# Mutating a nanobody against the tryptophan synthase alpha chain

An exposed aspartate, with a patch of small and hydrophobic residues beside it, marks this largely helical site on a bacterial tryptophan synthase alpha chain. The binder is a 114-residue nanobody. All structures and outcomes here are model predictions, untested by experiment.

Target sequence: MSESVGSKAISDAIRGSSGPAICAYVPAGYPTLESFSDVLTAVARSATVVEIGVPFTDPMAAGLTIQRASHVALGHGVTLEWIFELLADQQQGLGAPHLLMGYYNPFLAFGLGRLASAMIDTRTSGLIVPDLPLEEDAPVSEVLESAGLALVKLVTPTTSPDRLARIAATSRGFVYAVTRTAVTGGEAELGVEEFAYLDRVRSAASLPVMAGFGVRSRYQVEALSAHVDGVIVGSALIDAIDRGEDPGAFLDGLRVVEVQT

Starting nanobody: QVQLVESGGGLVQAGGSLRLSCAASGSNISDYITGWYRQAPGKQRELVAAIYLFRGIKYADSVKGRFTLSRDNAKNTVYLQMNSLKPEDTAVYYCNVNSYVNYWGQGTQVTVSS

Computed backbone of the complex, before any changes:
Amino acid sequence: MSESVGSKAISDAIRGSSGPAICAYVPAGYPTLESFSDVLTAVARSATVVEIGVPFTDPMAAGLTIQRASHVALGHGVTLEWIFELLADQQQGLGAPHLLMGYYNPFLAFGLGRLASAMIDTRTSGLIVPDLPLEEDAPVSEVLESAGLALVKLVTPTTSPDRLARIAATSRGFVYAVTRTAVTGGEAELGVEEFAYLDRVRSAASLPVMAGFGVRSRYQVEALSAHVDGVIVGSALIDAIDRGEDPGAFLDGLRVVEVQT
Amino acid sequence: QVQLVESGGGLVQAGGSLRLSCAASGSNISDYITGWYRQAPGKQRELVAAIYLFRGIKYADSVKGRFTLSRDNAKNTVYLQMNSLKPEDTAVYYCNVNSYVNYWGQGTQVTVSS
């Protein structure tokens, strides 16, 4: 545990999961500054990997629930400094590897060298930067690679086969497979085309593949488990927090025990 | 590009003291993990002390209570006060500033005679 850091810590945690891995997304400072540390601790106890959202003013890629929660957190004054200070207060770490998810300009403004130093300092294993295209990611990928940290890269259903191969070869930690049905709201049904897309991603990747589908139920996790190594849970977890549910208990309820015959 | 200039090394009797300095230019050291490593002949380079961005100052167990790391942000300089020196502390001491490329000073020799 103490020797597993950076990109290896993420992939080892996913591969070591006894069933489909659960990556839990929480916006930093949500629902309040005062309660976030407790939320984070509860999530980290139950999740395979924790994705901490850096609040943003331009919610281009997120669904409405995540956009609203990010806007609330931004209104509290959450900054990268605040996030790193909070993570530094976790003396023994979170117990699960964690990443930051955020947009490129705030990371650039923080300073990429300073960012790598802060990530090492706080045991932050990687970044997800949805607005950073493959062709422009070298400044970030070089900094993180030299520090042993992950830049997790994303694919979509419209990603060409050549681009998929390049992303799969250069991602670290896992490959983030985004689906279109993740933004429709409610409990979406998975179709043959979504499964075929995920199968193509998994065939191209040697790393674990995590589906960014709007997962809300154990049934959906089970359906995905034949096609991916785990799932990323965001809006459903935020909704559970809003209802006053224990976020750890919500995540435990999504767990599927894999039976090997 | 970060430049690190070390000074303060030398020969000292066991039980004595030295103060190492590392003056930095090209970046603000308070934005980075900054500290000292040492390497004795035939041994691997080891951490002595570091100032972290958010987790304070950490010392190697072998130097706790004897060495004190400090920083003067106005002078962009980090210091290592070494008291109660032992022959085992003999090594080349390197200043380090951590970024996406680790920057090292040239090293300064500390020799502790018995």

Numbering is sequential along each chain, without an antibody scheme. The aspartate is target Asp121, initially contacted by binder Ile33 in CDR1 and Tyr52, Leu53, Phe54 and Arg55 in CDR2. Binder Asp31 forms a salt bridge with target Arg114, while CDR3 reaches target Gly113, Ser117, Val143 and Ser146.

Every mutation is in the binder. Each mutant is built from and compared with the incumbent, the best design so far.

## 1. Asn98Tyr

Asn98, in CDR3, hydrogen-bonds through its backbone to target Ser117. Swapping in tyrosine is predicted to give a much stronger binder, which becomes the incumbent.

Tyr98 packs against target Ile120, and binder Asp31 gains a backbone hydrogen bond to Ser117, although some packing on target Gly113 and Ser117 disappears. A less polar side chain may suit the neighborhood of Ile120.

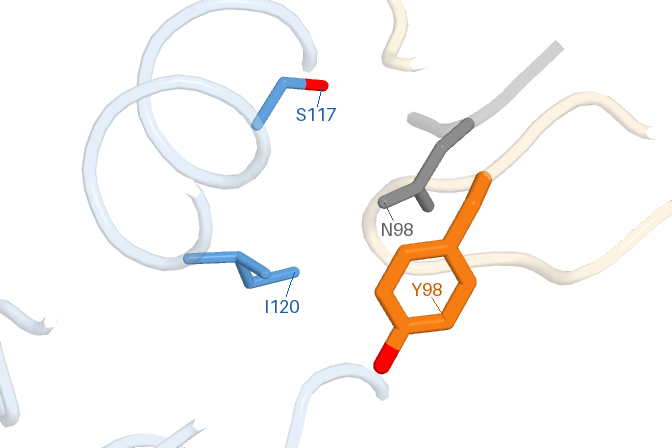
Asn98Tyr beside target Ser117 and Ile120, with the old side chain gray, the new one orange and target residues blue. Each close-up shows one of several predicted models, with close polar atoms joined by dashes; the text counts only contacts that most of the models share.

## 2. Tyr32Val and Tyr100Phe

Tyr32, in CDR1, only grazes target Ser117, while Tyr100, in CDR3, rests on target Gly113, Ala116 and Val143. This mutant is expected to bind far less well and is dropped.

No reliable pose emerges. Losing either the ring at 32 or the hydroxyl at 100 could be responsible.

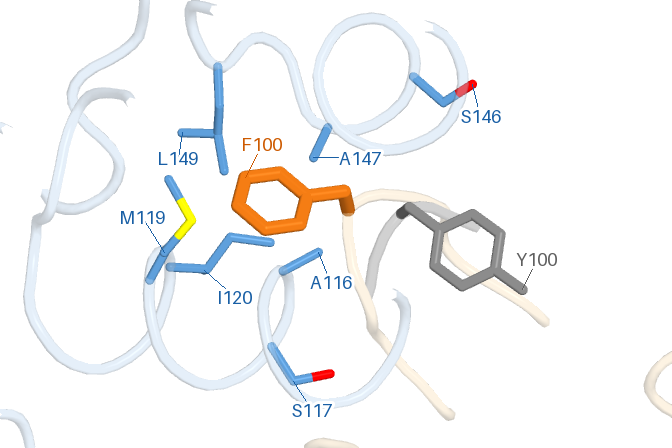
Tyr100Phe overlaid on the incumbent's pose, near target Ala116, Ile120 and Ser146.

## 3. Tyr32His, Phe54Leu and Tyr98Asp

Tyr32 brushes target Ser117, Phe54 lies against target Phe84, Glu85 and Ala118, and Tyr98 covers target Ile120. The computed verdict is strongly unfavorable, so the incumbent stays.

The model cannot place this mutant confidently. A carboxylate beside Ile120 and a smaller side chain against Phe84 are both plausible costs.

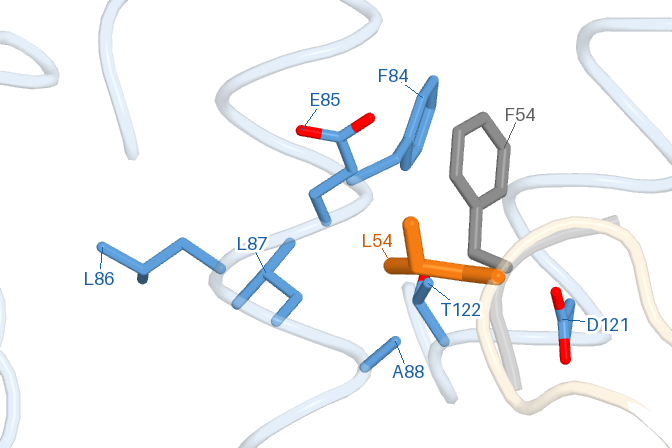
Phe54Leu overlaid on the incumbent's pose, near target Phe84, Glu85 and Asp121.

## 4. Leu53Phe, Tyr98Leu and Tyr100Arg

Leu53 sits on target Ser117 and Ala118, with its backbone bonded to Asp121. Tyr98 touches target Ile120, and Tyr100 touches target Gly113, Ala116 and Val143. Under these mutations, predicted affinity falls sharply, and none is kept.

Again the pose is uncertain. Phenylalanine might crowd the helix, or arginine might dislike the nonpolar patch, but their effects cannot be separated.

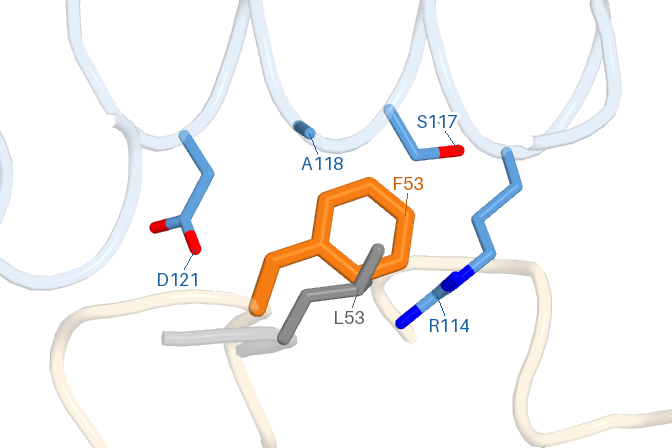
Leu53Phe overlaid on the incumbent's pose, near target Ser117, Ala118 and Asp121.

## 5. Tyr32Phe and Tyr52Gly

Tyr32 has only its light contact with target Ser117, and Tyr52 packs against target Asp121. The mutant is predicted to bind more tightly and takes over as incumbent.

Phe32 settles on target Gly113, while Gly52 hardly reaches Asp121. Binder Ile33 and Tyr98 gain backbone hydrogen bonds to target Ser117, and Phe54 adds target Thr122. Binder Asp31 loses its bond to Ser117, and Arg55 its salt bridge to Asp121. Removing bulk may let the loops reseat, though neither mutation can claim the gain alone.

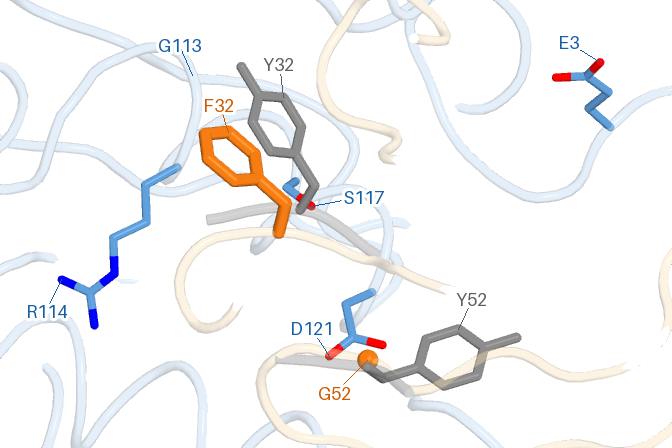
Tyr32Phe and Tyr52Gly near target Gly113, Ser117 and Asp121.

## 6. Ser99Ala

Ser99, in CDR3, hydrogen-bonds to the backbone of target Gly113. Alanine is a probable impairment in the model, so serine stays.

Ala99 makes only glancing contact with target Gly113, Ala116 and Ser117. Without a hydroxyl it cannot make the bond, which likely explains the loss.

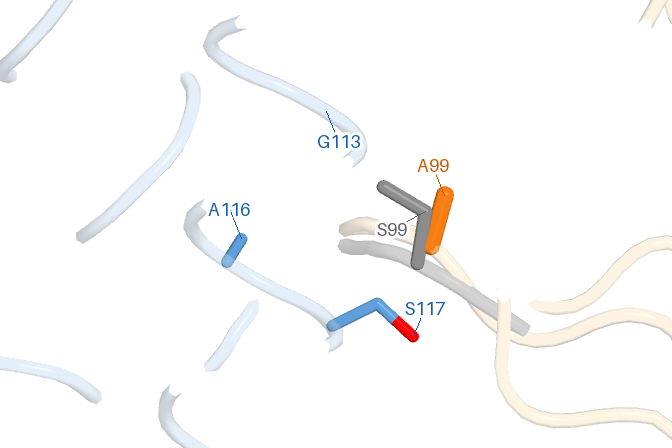
Ser99Ala beside target Gly113, Ala116 and Ser117.

## 7. Ser99Thr

The same serine, bonded to target Gly113, now gains a methyl group. Swapping in threonine is predicted to weaken binding, and the incumbent stands.

Thr99 skims target Ser117 and Ile120, and the Gly113 bond is gone. Having a hydroxyl is apparently not enough, since branching may stop it from pointing the right way.

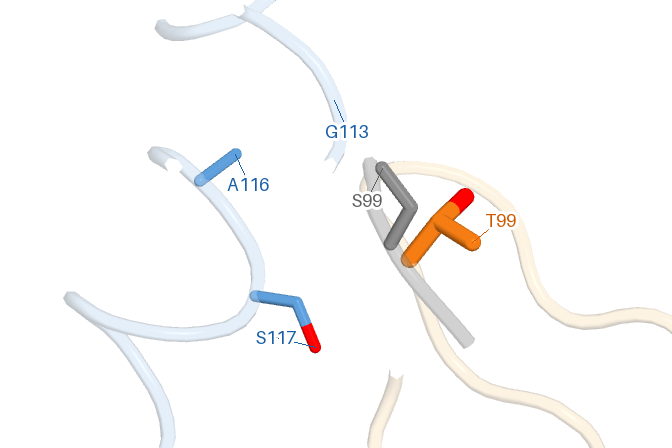
Ser99Thr beside target Gly113, Ala116 and Ser117.

## 8. Phe54Tyr and Asn102Asp

Phe54 contacts target Glu81, Phe84, Glu85, Ala118 and Thr122, and its backbone bonds to Asp121. Asn102, in CDR3, has no lasting target contact. This mutant is expected to bind less well and is set aside.

Tyr54 keeps those contacts and adds a hydrogen bond to Glu81, while Asp102 stays clear. The contacts do not explain the decline, though partly burying a hydroxyl or adding negative charge could.

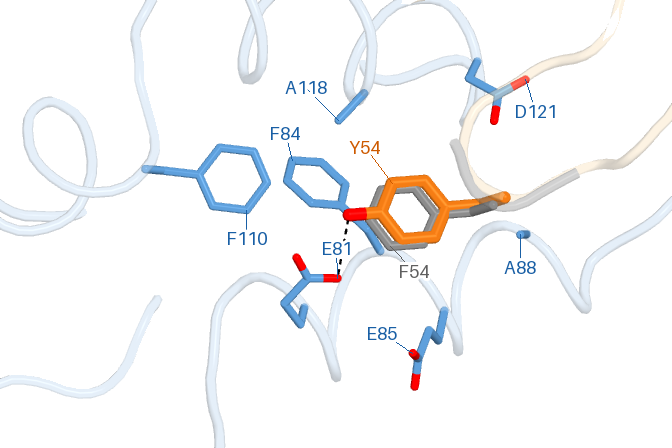
Phe54Tyr among target Glu81, Phe84, Glu85 and Asp121.

## 9. Ile33Tyr and Gly52Asp

Ile33 packs on target Ile120 and Asp121 and bonds through its backbone to Ser117. Gly52 lies at the fringe of Asp121. The prediction is strongly unfavorable, and both mutations are discarded.

There is no dependable pose. Asp52 could repel Asp121, and Tyr33 could be too large for its space.

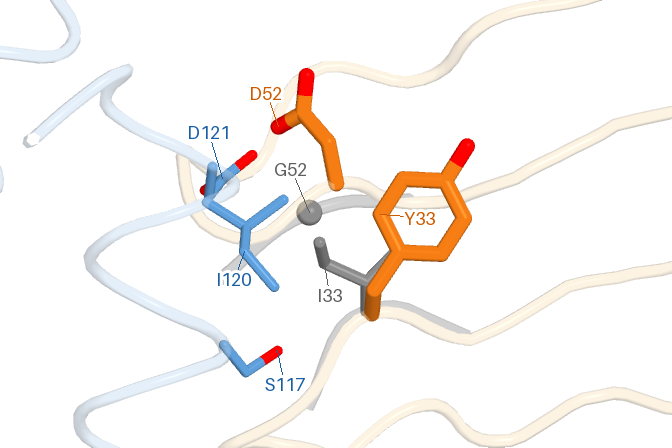
Ile33Tyr and Gly52Asp overlaid on the incumbent's pose, near target Ser117, Ile120 and Asp121.

## 10. Asp31Trp, Gly52Lys and Tyr100Ser

Asp31 pairs with target Arg114, Gly52 grazes target Asp121, and Tyr100 rests on target Gly113, Val143 and Ser146. Computed affinity drops steeply under this set, leaving the incumbent in place.

No convincing complex is found. Giving up both a salt bridge and an aromatic contact may outweigh anything lysine offers near Asp121.

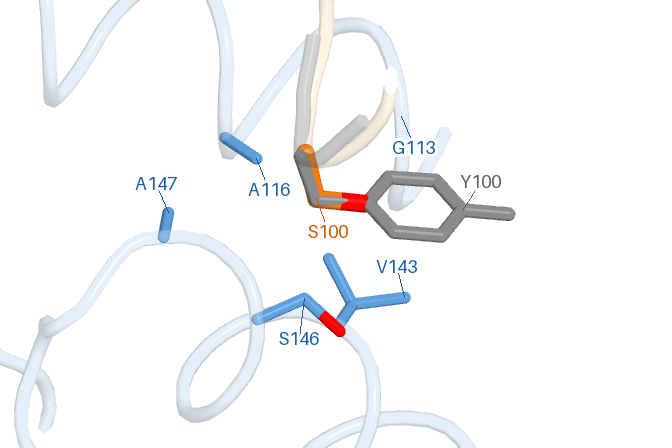
Tyr100Ser near target Gly113, Val143 and Ser146.

## 11. Phe32Leu

Phe32 lies on target Gly113. The leucine mutant is predicted to bind far less tightly and is rejected.

Leu32 merely brushes target Ser117. Binder Ile33 also loses its bond to Ser117, and Phe54 leaves target Thr122. Glycine exposes the helix backbone, which a flat ring probably covers better than a branched chain.

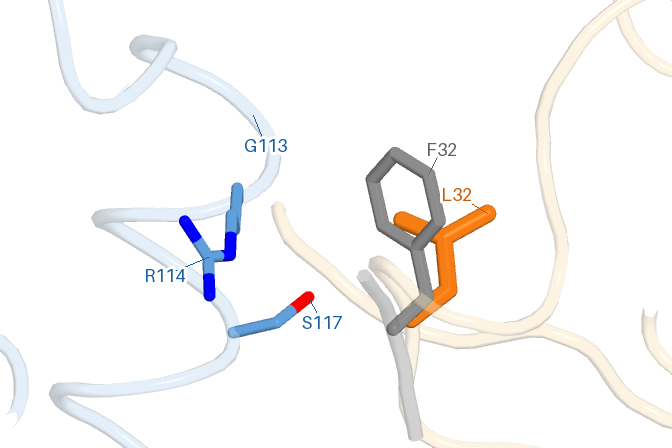
Phe32Leu near target Gly113, Arg114 and Ser117.

## 12. Asn28Thr, Phe32Tyr and Tyr98Val

Asn28, in CDR1, has no stable target contact. Phe32 covers target Gly113, while Tyr98 packs on target Ile120 and bonds through its backbone to Ser117. The model makes this a probable improvement, and it becomes the incumbent.

The restored Tyr32 touches both Gly113 and Ser117. Val98 keeps the backbone bond but gives up Ile120, so a ring at 98 is evidently dispensable here. Thr28 stays off the target, and binder Tyr100 loses Gly113. These shifts do not reveal which mutation helps.

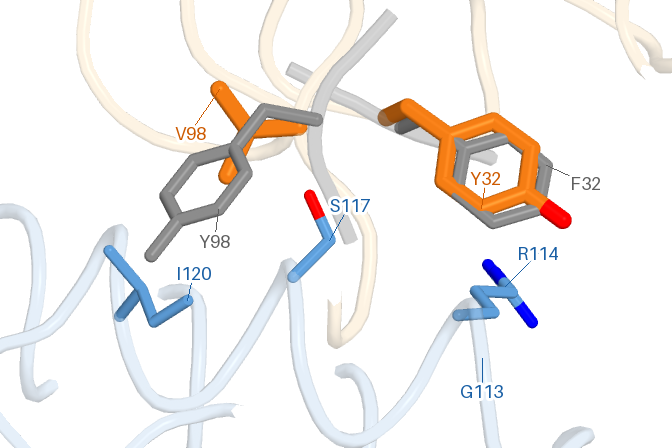
Phe32Tyr and Tyr98Val near target Gly113, Ser117 and Ile120.

## 13. Gly52Gln and Tyr100Ala

Gly52 scarcely meets target Asp121, and Tyr100 packs on target Val143 and Ser146. Swapping in this pair is predicted to give a much weaker binder, so it is not kept.

Gln52 adds no real contact. Ala100 retains Val143 and forms a backbone-to-backbone bond with target Ala147. However, binder Tyr32 loses target Ser117, Ile33 loses Ile120, and Arg55 loses its backbone bond to Asp121, suggesting that the whole binder shifts.

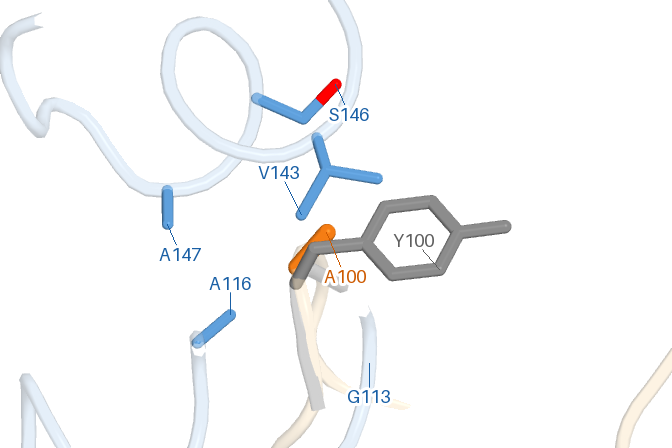
Tyr100Ala near target Val143, Ser146 and Ala147.

## 14. Phe54His

Phe54 nestles against target Phe84, Glu85, Ala118 and Thr122, with its backbone bonded to Asp121. The histidine mutant is expected to bind much more poorly, and phenylalanine stays.

The model finds no trustworthy pose. A smaller, polar ring probably suits the hydrophobic surface around Phe84 poorly.

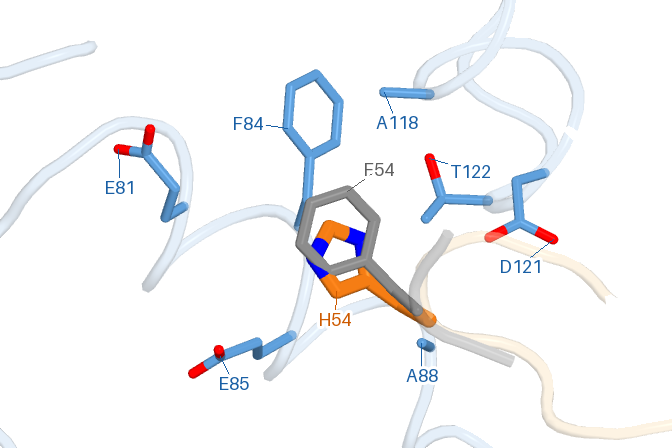
Phe54His overlaid on the incumbent's pose, near target Phe84, Ala118 and Thr122.

## 15. Arg55Lys and Ser99Pro

Arg55 packs on target Ala88 and Asp121, hydrogen-bonds with Asp121, and sits near the like charge of target Arg123. Ser99 bonds to the backbone of target Gly113. The computed effect is strongly unfavorable, and the incumbent holds.

Lys55 keeps its own backbone bond to Asp121 and stays near Arg123, but loses Ala88 and the bond to Asp121's backbone. Pro99 trades its hydrogen bond for packing on target Gly113, Ala116 and Val143, while binder Tyr100 loses target Val143 and Ser146. New packing here and at binder Ile33 and Phe54 apparently cannot compensate.

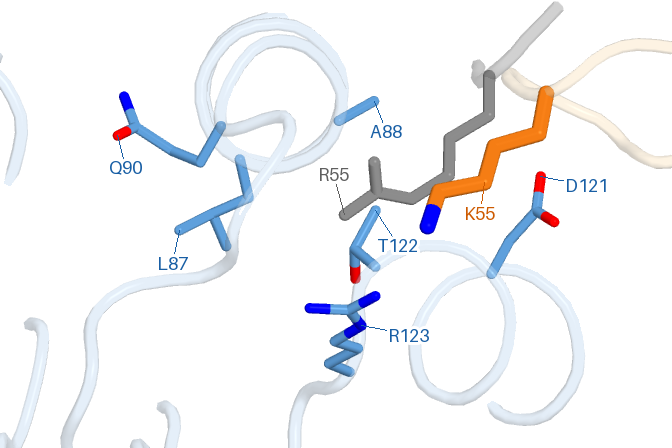
Arg55Lys near target Ala88, Asp121 and Arg123.

## 16. Phe54Tyr

Phe54, still against target Phe84, Glu85, Ala118 and Thr122, now changes to tyrosine alone. Predicted affinity falls sharply, and the mutation is dropped.

Unlike in mutant 8, which has a different background, no confident pose is found. Together with histidine, this suggests the site disfavors polar groups on the ring.

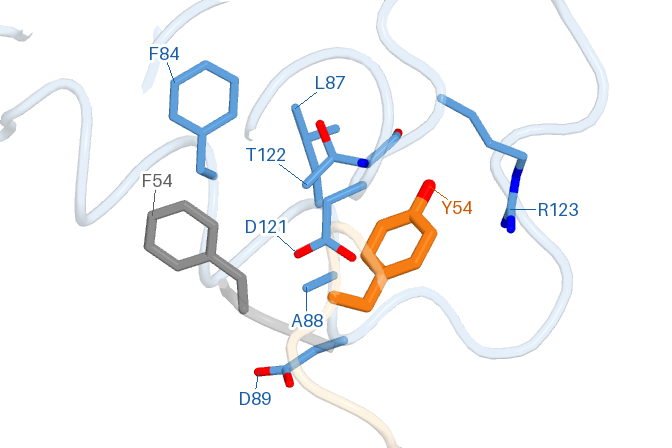
Phe54Tyr overlaid on the incumbent's pose, near target Phe84, Ala88 and Thr122.

## What this target wants

The best design is mutant 12, which carries Asn28Thr, Tyr52Gly and Asn98Val relative to the start. Its interface is confidently modelled, and its predicted binding is far better than the starting nanobody's.

Final sequence: QVQLVESGGGLVQAGGSLRLSCAASGSTISDYITGWYRQAPGKQRELVAAIGLFRGIKYADSVKGRFTLSRDNAKNTVYLQMNSLKPEDTAVYYCNVVSYVNYWGQGTQVTVSS

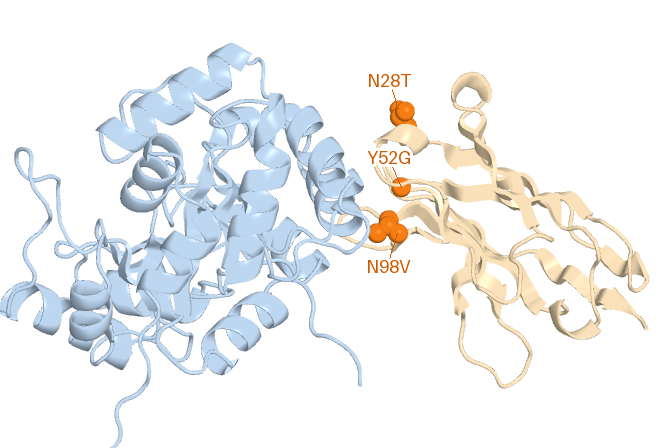
The final complex, with the target pale blue, the binder pale orange and side chains that differ from the start as orange spheres.

The predictions favor a binder that engages target Asp121 through the backbone of positions 53 to 55, and target Ser117 through the backbone of 33 and 98. The clearest side-chain preferences are phenylalanine at 54 against target Phe84, tyrosine or phenylalanine at 32 over target Gly113, and serine at 99 bonding to that glycine's backbone.

Tyrosine beats asparagine at 98, while valine there and glycine at 52 succeed in combination with other mutations. Binder Asp31 opposite target Arg114, Ile33 on Ile120, Leu53 on Ala118, Arg55 at Asp121 and Tyr100 on Val143 all look worth keeping, though each is only ever replaced alongside other residues.

The predictions argue against polar rings at 54, leucine at 32 and even conservative replacements at 99. More tentatively, they also disfavor charged or long polar side chains at 52.